Q: The target is a DUF1579 domain-containing protein from the Telluria group.

Target sequence: MSVPQAYEGLWRRKGIWRTNGSSDLVTPVWWFQAADFHIDLRIPVDRKAMTGFAGTTVVEGERCEWRPEIAYPFVSPELDAGFMRFDSDDALHEAGVDGSYKEDWWREAGGPATSNRTVLEDGRIQYEIACGEFLARATGKPHKAADITIWRQTPGGPWRIIASTTAARENVIVETP

Starting binder sequence: DKLFDALVLNVVNAVMLYANGIIDKDQLDDQIDFLYDVAVELYGKITDDPELIKKKFDDVKDVAYKIVLERTGTDYRN

Predicted structure:
Amino acid sequence: MSVPQAYEGLWRRKGIWRTNGSSDLVTPVWWFQAADFHIDLRIPVDRKAMTGFAGTTVVEGERCEWRPEIAYPFVSPELDAGFMRFDSDDALHEAGVDGSYKEDWWREAGGPATSNRTVLEDGRIQYEIACGEFLARATGKPHKAADITIWRQTPGGPWRIIASTTAARENVIVETP
Amino acid sequence: DKLFDALVLNVVNAVMLYANGIIDKDQLDDQIDFLYDVAVELYGKITDDPELIKKKFDDVKDVAYKIVLERTGTDYRN
């Protein structure tokens, strides 16, 4: 069942607040959402706790659940679901279903988003989501670390990698992703 | 050499995931093989000498495992 159109887009995390009193207002997080799929990438400055994932998204009422198929460093078995509230068209509040955290998101690029899931000849799974001037691609196998990369296009021009699980690729400029 | 330093960072991170029990040895080996492919792609834009690229990546690994040894007290190379 497709995700409501209001969810489609590129969301950036403003912050996360946990019930233990800790918070993180600085880690860059990208959440790409299409009608069926998501790609999420989270890159702390030191990259020690870097994570990312891609898979299907299920929305029932206000409950949104992320079901990753591939991930960096690997797919977590833990439930990833939140109760979602739109504070505006471009601002989204997420409260974890277990009550352990709250997150605020803002929309950097609007929907609609287009997406694709492909199985490559070598058996790797590839997700792509395009939204506005951004493209995200996640490629991997379920039991292996995925490669997750985000490009941004200069209008009428080339693409630049703005974030990647592979630090060496960041800021590389290409004519096509 | 910015590309060298970035590749060292990537290898260090992969080895630390293994050292912390987050991934197993097969997953570490696969990640390192993938990072070698990245090195071939990116160094290939500035040299056409495949033996130089291999040497550069061997050096990346040597530096990365030294860093992990200094941080953890354990040599994870084998």
């Amino acid at each position: 069942m497709s995700v409501p159109q209001a969810y489609e887009g590129l969301w950036r995390r403003k912050g996360i607040w946990r019930t233990n009193g800790s918070s993180d207002l600085v880690t860059p997080v990208w959440w790409f959402q299409a009608a069926d799929f998501h790609i999420d990438l989270r890159i702390p400055v030191d990259r020690k706790a870097m994570t990312g994932f891609a898979g299907t998204t299920v929305v029932e009422g206000e409950r949104c659940e992320w079901r990753p198929e591939i991930a960096y460093p690997f797919v977590s078995p833990e439930l990833d679901a939140g109760f979602m509230r739109f504070d505006s068209d471009d601002a989204l509040h997420e409260a974890g279903v277990d009550g352990s955290y709250k997150e605020d998101w803002w929309r950097e690029a609007g929907g609609p988003a287009t997406s694709n899931r492909t199985v490559l000849e070598d058996g790797r799974i590839q997700y792509e989501i395009a939204c506005g001037e951004f493209l995200a691609r996640a490629t991997g196998k379920p039991h292996k670390a995925a490669d997750i990369t985000i490009w941004r296009q200069t209008p009428g021009g080339p693409w630049r990698i703005i974030a990647s699980t592979t630090a060496a690729r960041e800021n590389v400029i290409v004519e096509t992703p | 050499d910015k590309l060298f330093d970035a590749l060292v960072l990537n290898v260090v991170n992969a080895v630390m995931l293994y050292a912390n029990g987050i991934i197993d040895k097969d997953q570490l080996d696969d990640q390192i093989d993938f990072l070698y492919d990245v090195a071939v792609e990116l160094y290939g834009k500035i040299t056409d000498d495949p033996e130089l690229i291999k040497k550069k990546f061997d050096d990346v690994k040597d530096v990365a495992y030294k860093i992990v040894l200094e941080r953890t007290g354990t040599d994870y190379r084998n």

A: Every structure and every judgment about binding here is computed, not measured.

Q: What does the replacement N10Q do to the binder?

A: N10, in helix 1, hydrogen-bonds to the target backbone at T165, A167 and A168 and rests against T166 and A167. The mutant scores far below the starting design, which remains the template. No reliable pose emerges, perhaps because an extra methylene pushes the amide out of register with that backbone.

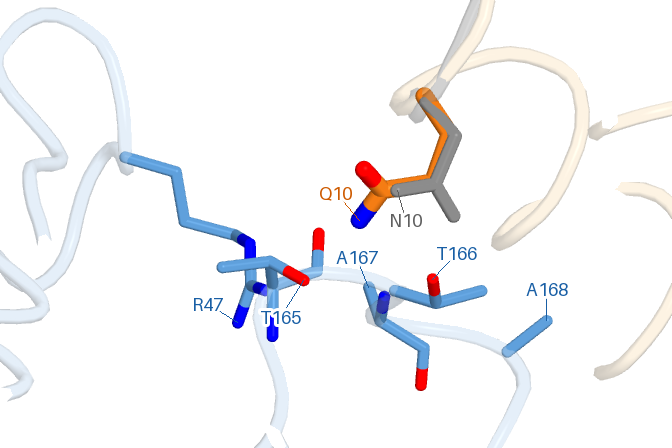
N10Q overlaid on the earlier pose, with the old side chain gray, the new one orange, and target R47 and T165 to A168 blue. These views use one predicted model apiece and draw its polar contacts as dashes; the text counts only contacts that most of the models share.

Q: What about N13T+A64G?

A: N13, in helix 1, grazes target R47, while A64, in helix 3, has no lasting target contact. The score is essentially unchanged, so the template stays. T13 brushes target R47, K48 and Y72. Binder M16 and I23 gain contact with target K48 and F74 respectively, while binder L17 loses target P73.

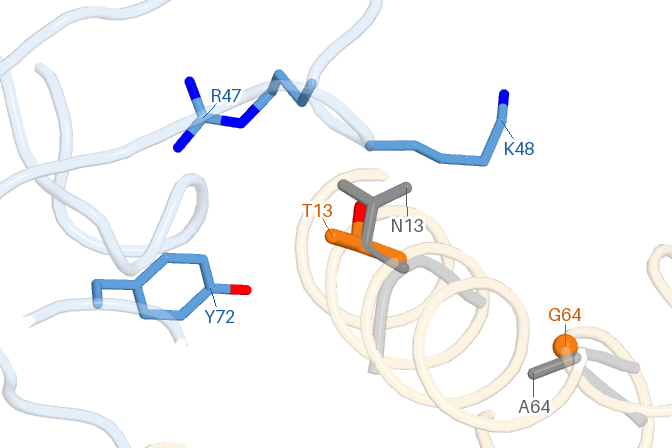
N13T+A64G, with target R47, K48 and Y72.

Q: And Q27E, in helix 2?

A: Q27 hydrogen-bonds to the backbone of target H143. The replacement is predicted to impair binding, and the binder's placement becomes uncertain. Glutamate lacks the amide's hydrogen-bond donor, which may be the cause.

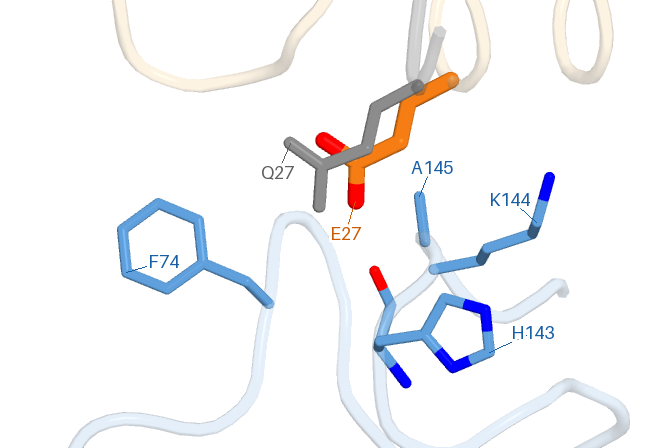
Q27E near target F74, H143, K144 and A145.

Q: How does L17W fare?

A: L17, in helix 1, lies against target Y72 and P73. The modelled interaction gets much weaker, with no dependable pose. The indole ring is probably too bulky for this spot.

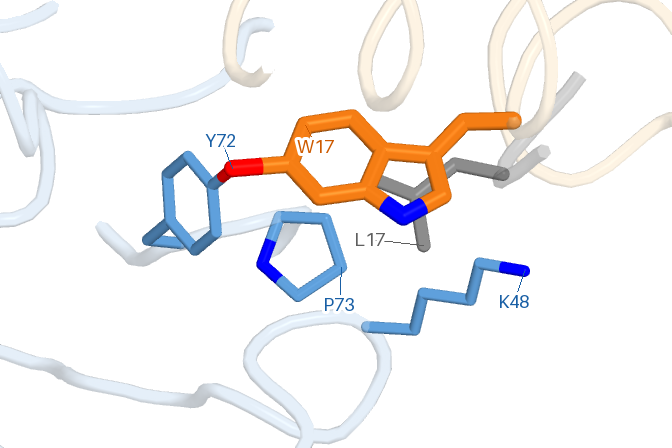
L17W beside target K48, Y72 and P73.

Q: What does N13T do alone?

A: N13 has only its glancing contact with target R47. This mutant is superior by the score and becomes the template. T13 lightly touches target R47, K48 and Y72. Binder M16 and Q31 now meet target K48 and A145 respectively, while binder L17 loses target P73. A compact threonine may let its neighbours settle closer. The comparison also suggests that A64G cancels the benefit, possibly by loosening helix 3.

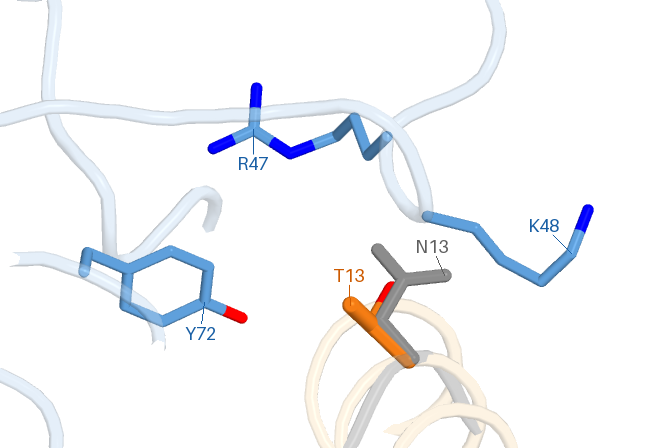
N13T facing target R47, K48 and Y72.

Q: What happens with F34D?

A: The ring of F34, in helix 2, leans on target D147. The mutant is far inferior by the score and cannot be placed with confidence. It likely suffers both from losing a broad packing surface and from setting one carboxylate beside another.

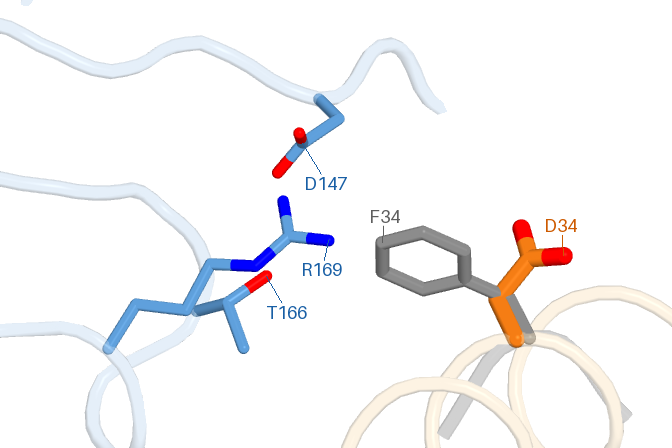
F34D on the earlier pose, with target D147, T166 and R169.

Q: And L3E+L9F, both in helix 1?

A: L3 skims target A168, and L9 sits against target R47. Together the replacements are predicted to impair binding severely, leaving no trustworthy pose. Either the new charge or the larger ring could be responsible.

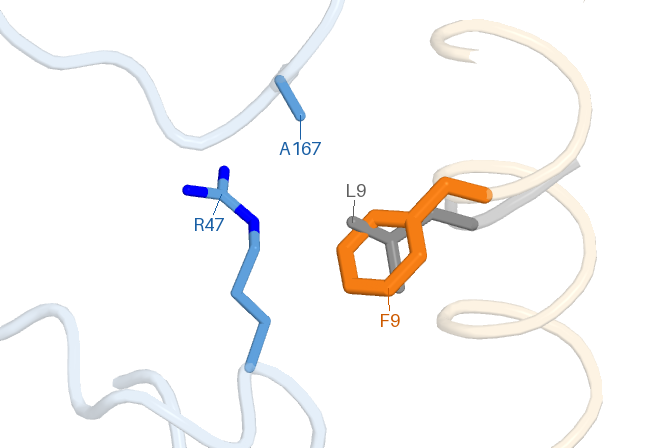
L9F near target R47 and A167.

Q: What comes of L17Q?

A: In the template, L17 rests on target Y72. The modelled interaction gets much stronger, and this mutant becomes the template. Q17 lies against target K48 and Y72, hydrogen-bonding to the K48 backbone and to Y72. A slender amide apparently satisfies polar partners that leucine cannot, without tryptophan's bulk. Binder T13, N20 and I23 gain packing with target R47, K48 and P73 respectively. In exchange, binder I22 leaves target F74, binder V38 leaves target R169, and binder Q27 loses its bond to target H143.

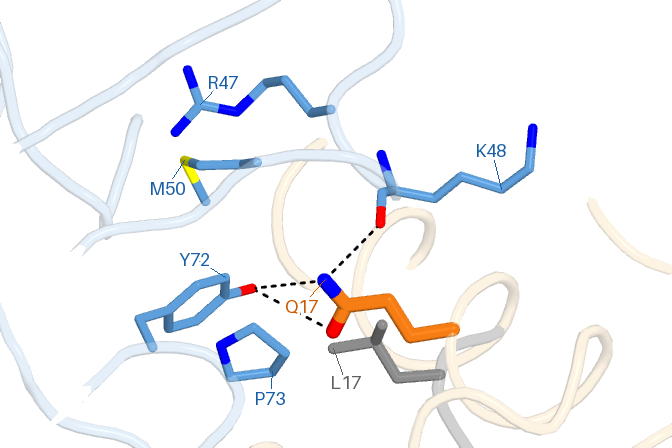
L17Q among target R47, K48, M50, Y72 and P73.

Q: How about L28K?

A: L28, in helix 2, makes no consistent contact with the target. The mutant scores about level with the template and is not kept. Lysine finds no steady partner either, which probably explains the tolerance.

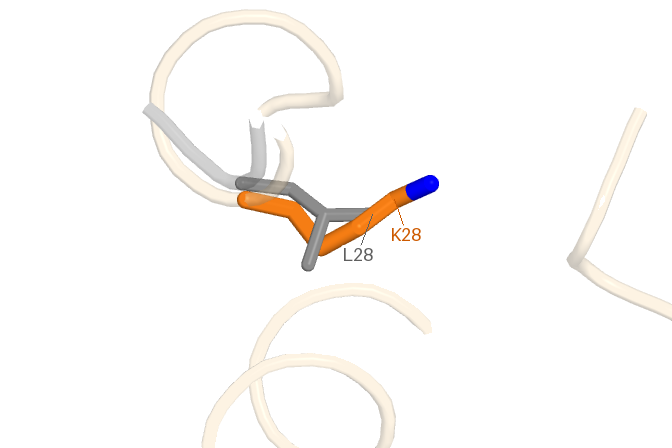
L28K, with no target residue near enough to draw.

Q: What does I23K do?

A: I23, in the loop after helix 1, nestles against target P73 and F74. The mutant scores far below the template. K23 only grazes target P73 and A145, although binder I22 picks up target P73. A charged, flexible chain seems a poor cover for this nonpolar patch.

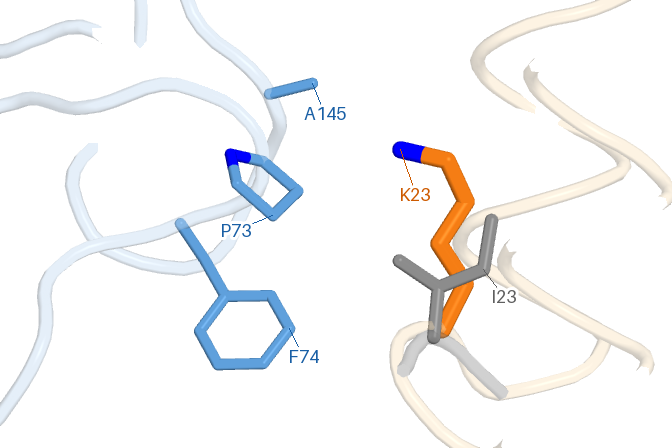
I23K beside target P73, F74 and A145.

Q: And T13I+I23L?

A: T13 contacts target R47, and I23 covers target P73 and F74. This pair is markedly inferior by the score. Both new side chains make only faint contact, binder L9 leaves target R47, and binder Q17 loses its packing and hydrogen bond with target K48. Binder I22 gains target P73 and F74, and binder Q27 regains its bond to target H143. The altered shapes may shift helix 1, but neither replacement can be blamed alone.

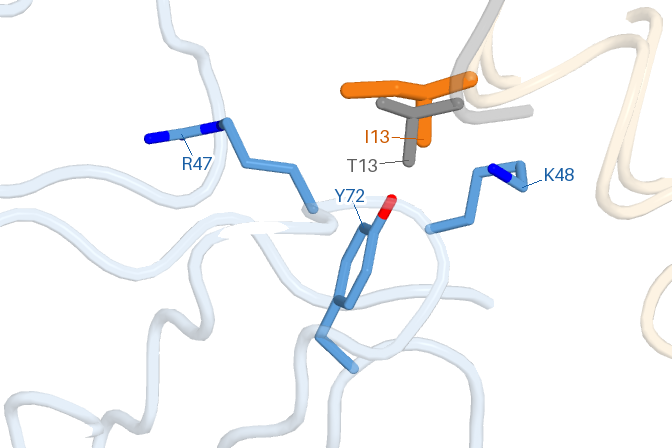
T13I with target R47, K48 and Y72.

Q: What is the effect of V38L?

A: V38, in helix 2, sits on target T166. The modelled interaction becomes far weaker. Leucine keeps that contact, but binder E41 loses its salt bridge to target R169, and binder L42 comes off target A168. The longer side chain may prop this part of the helix away.

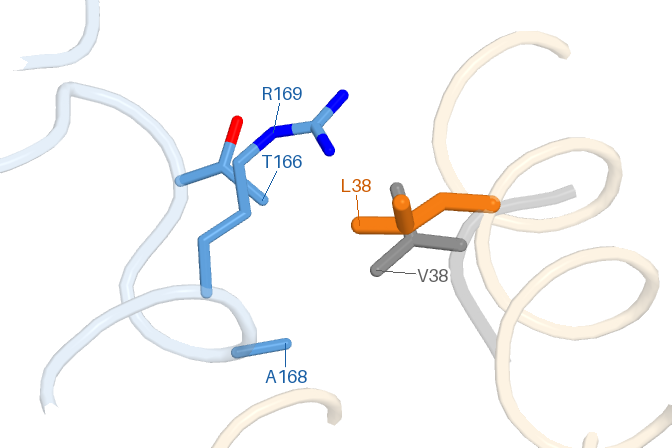
V38L near target T166, A168 and R169.

Q: How does T13E compare?

A: T13 lies against target R47. The replacement is predicted to impair binding greatly. E13 keeps the contact and adds a salt bridge to target R47, yet binder M16 and Q17 both lose hold of target K48. Accommodating the longer chain seems to cost more than the charge pair returns.

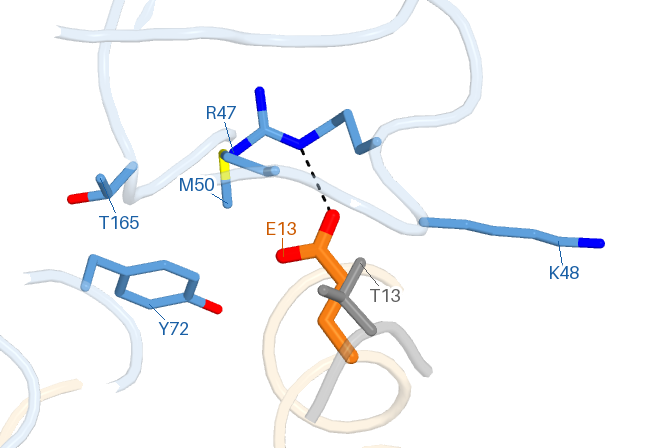
T13E among target R47, K48, M50, Y72 and T165.

Q: What about Q17D+F34K?

A: Q17 hydrogen-bonds to target Y72 and the K48 backbone, while F34 meets target D147. The mutant scores far below the template and has no reliable pose. Aspartate is shorter than glutamine and lacks its donor, and lysine lacks a flat ring, though it could in principle pair with target D147. Either loss may matter.

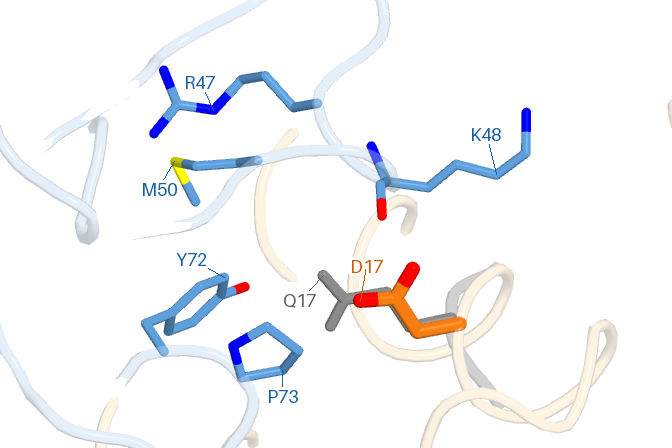
Q17D on the earlier pose, with target R47, K48, M50, Y72 and P73.

Q: And F34V+L42R?

A: These helix 2 residues touch target D147 and A168 respectively. The modelled interaction weakens sharply, and the placement is uncertain. Valine may leave a gap, and arginine may be repelled by nearby target R169, but their effects cannot be separated.

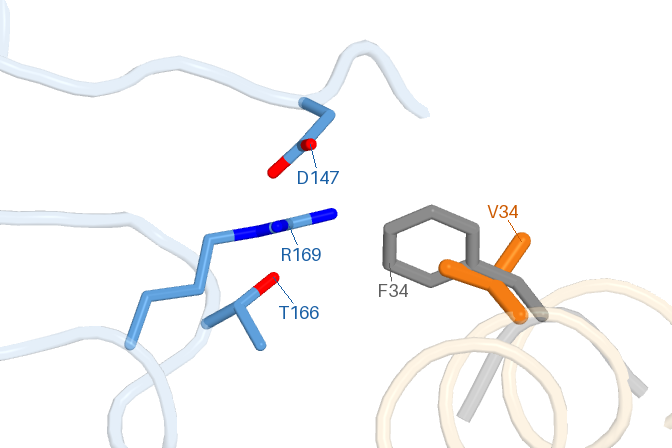
F34V on the earlier pose, with target D147, T166 and R169.

Q: What does L42I do?

A: L42 rests on target A168. Predicted binding is about the same, and the template is retained. Isoleucine makes the same contact, suggesting that either nonpolar shape serves here.

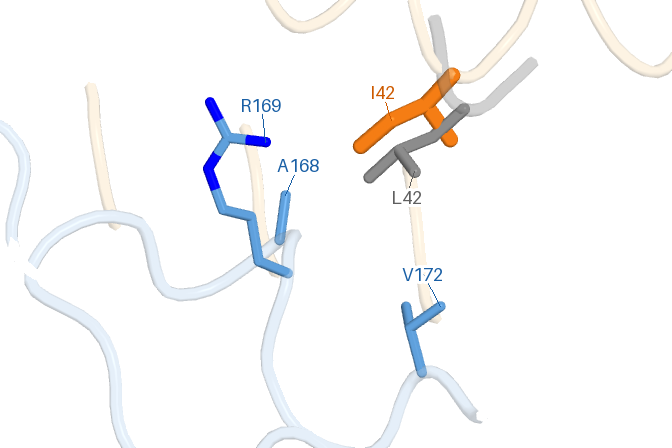
L42I beside target A168, R169 and V172.

Q: How does N10D+N20D fare?

A: N10 hydrogen-bonds to the target backbone at T165, A167 and A168, and N20, also in helix 1, lies against target K48. The pair is predicted to improve binding and enters the template. D10 keeps the bonds to target A167 and A168 and the packing with T166 and A167, but drops the T165 bond. D20 adds a salt bridge to target K48. Binder V38 regains target R169, while binder I23 loses target P73. Aspartate plausibly preserves the short reach at position 10 and complements the target lysine from position 20, though neither replacement earns the credit alone.

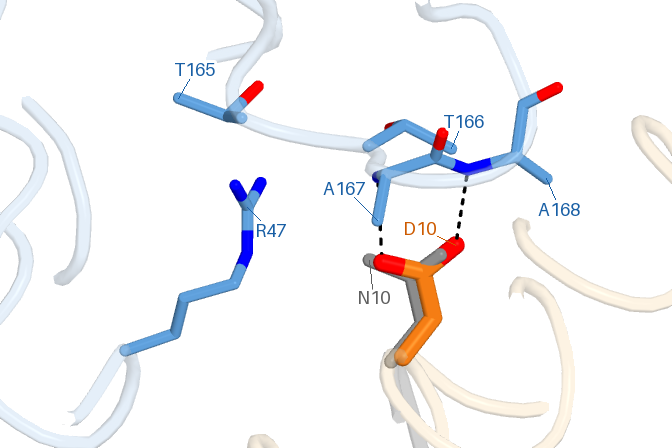
N10D with target R47 and T165 to A168.

Q: Which design is best overall?

A: The binder carrying N10D+N13T+L17Q+N20D scores far above the start and has a confidently predicted interface.

Its sequence: DKLFDALVLDVVTAVMQYADGIIDKDQLDDQIDFLYDVAVELYGKITDDPELIKKKFDDVKDVAYKIVLERTGTDYRN

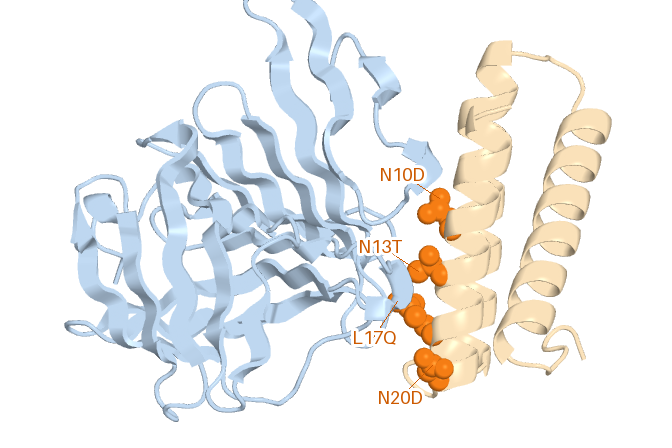
The whole final complex, with the target pale blue, the binder pale orange, and side chains that differ from the start as orange spheres.

Q: What does this target want from a binder?

A: The predictions favor closely fitted polar side chains along helix 1. Position 10 suits a short hydrogen-bond acceptor facing the target backbone at A167 and A168, and position 13 a compact threonine beside target R47. Glutamine at 17, the clearest single gain, links target K48 and Y72, and aspartate at 20 pairs with target K48.

Around these, the predictions favor keeping nonpolar packing: binder I23 on target F74, binder F34 on target D147, a small V38 on target T166, and leucine or isoleucine at 42 on target A168. Binder A6 and L7 also cover target A168, while binder L9 and M16 flank target R47 and K48. Binder D30 and E41 form salt bridges with target K144 and R169.

They disfavor longer side chains at binder positions 10, 13 and 38, a bulky ring at 17, lysine at 23, and acids at 27 or 34. Even a new salt bridge can accompany weaker predicted binding when neighbouring contacts are lost.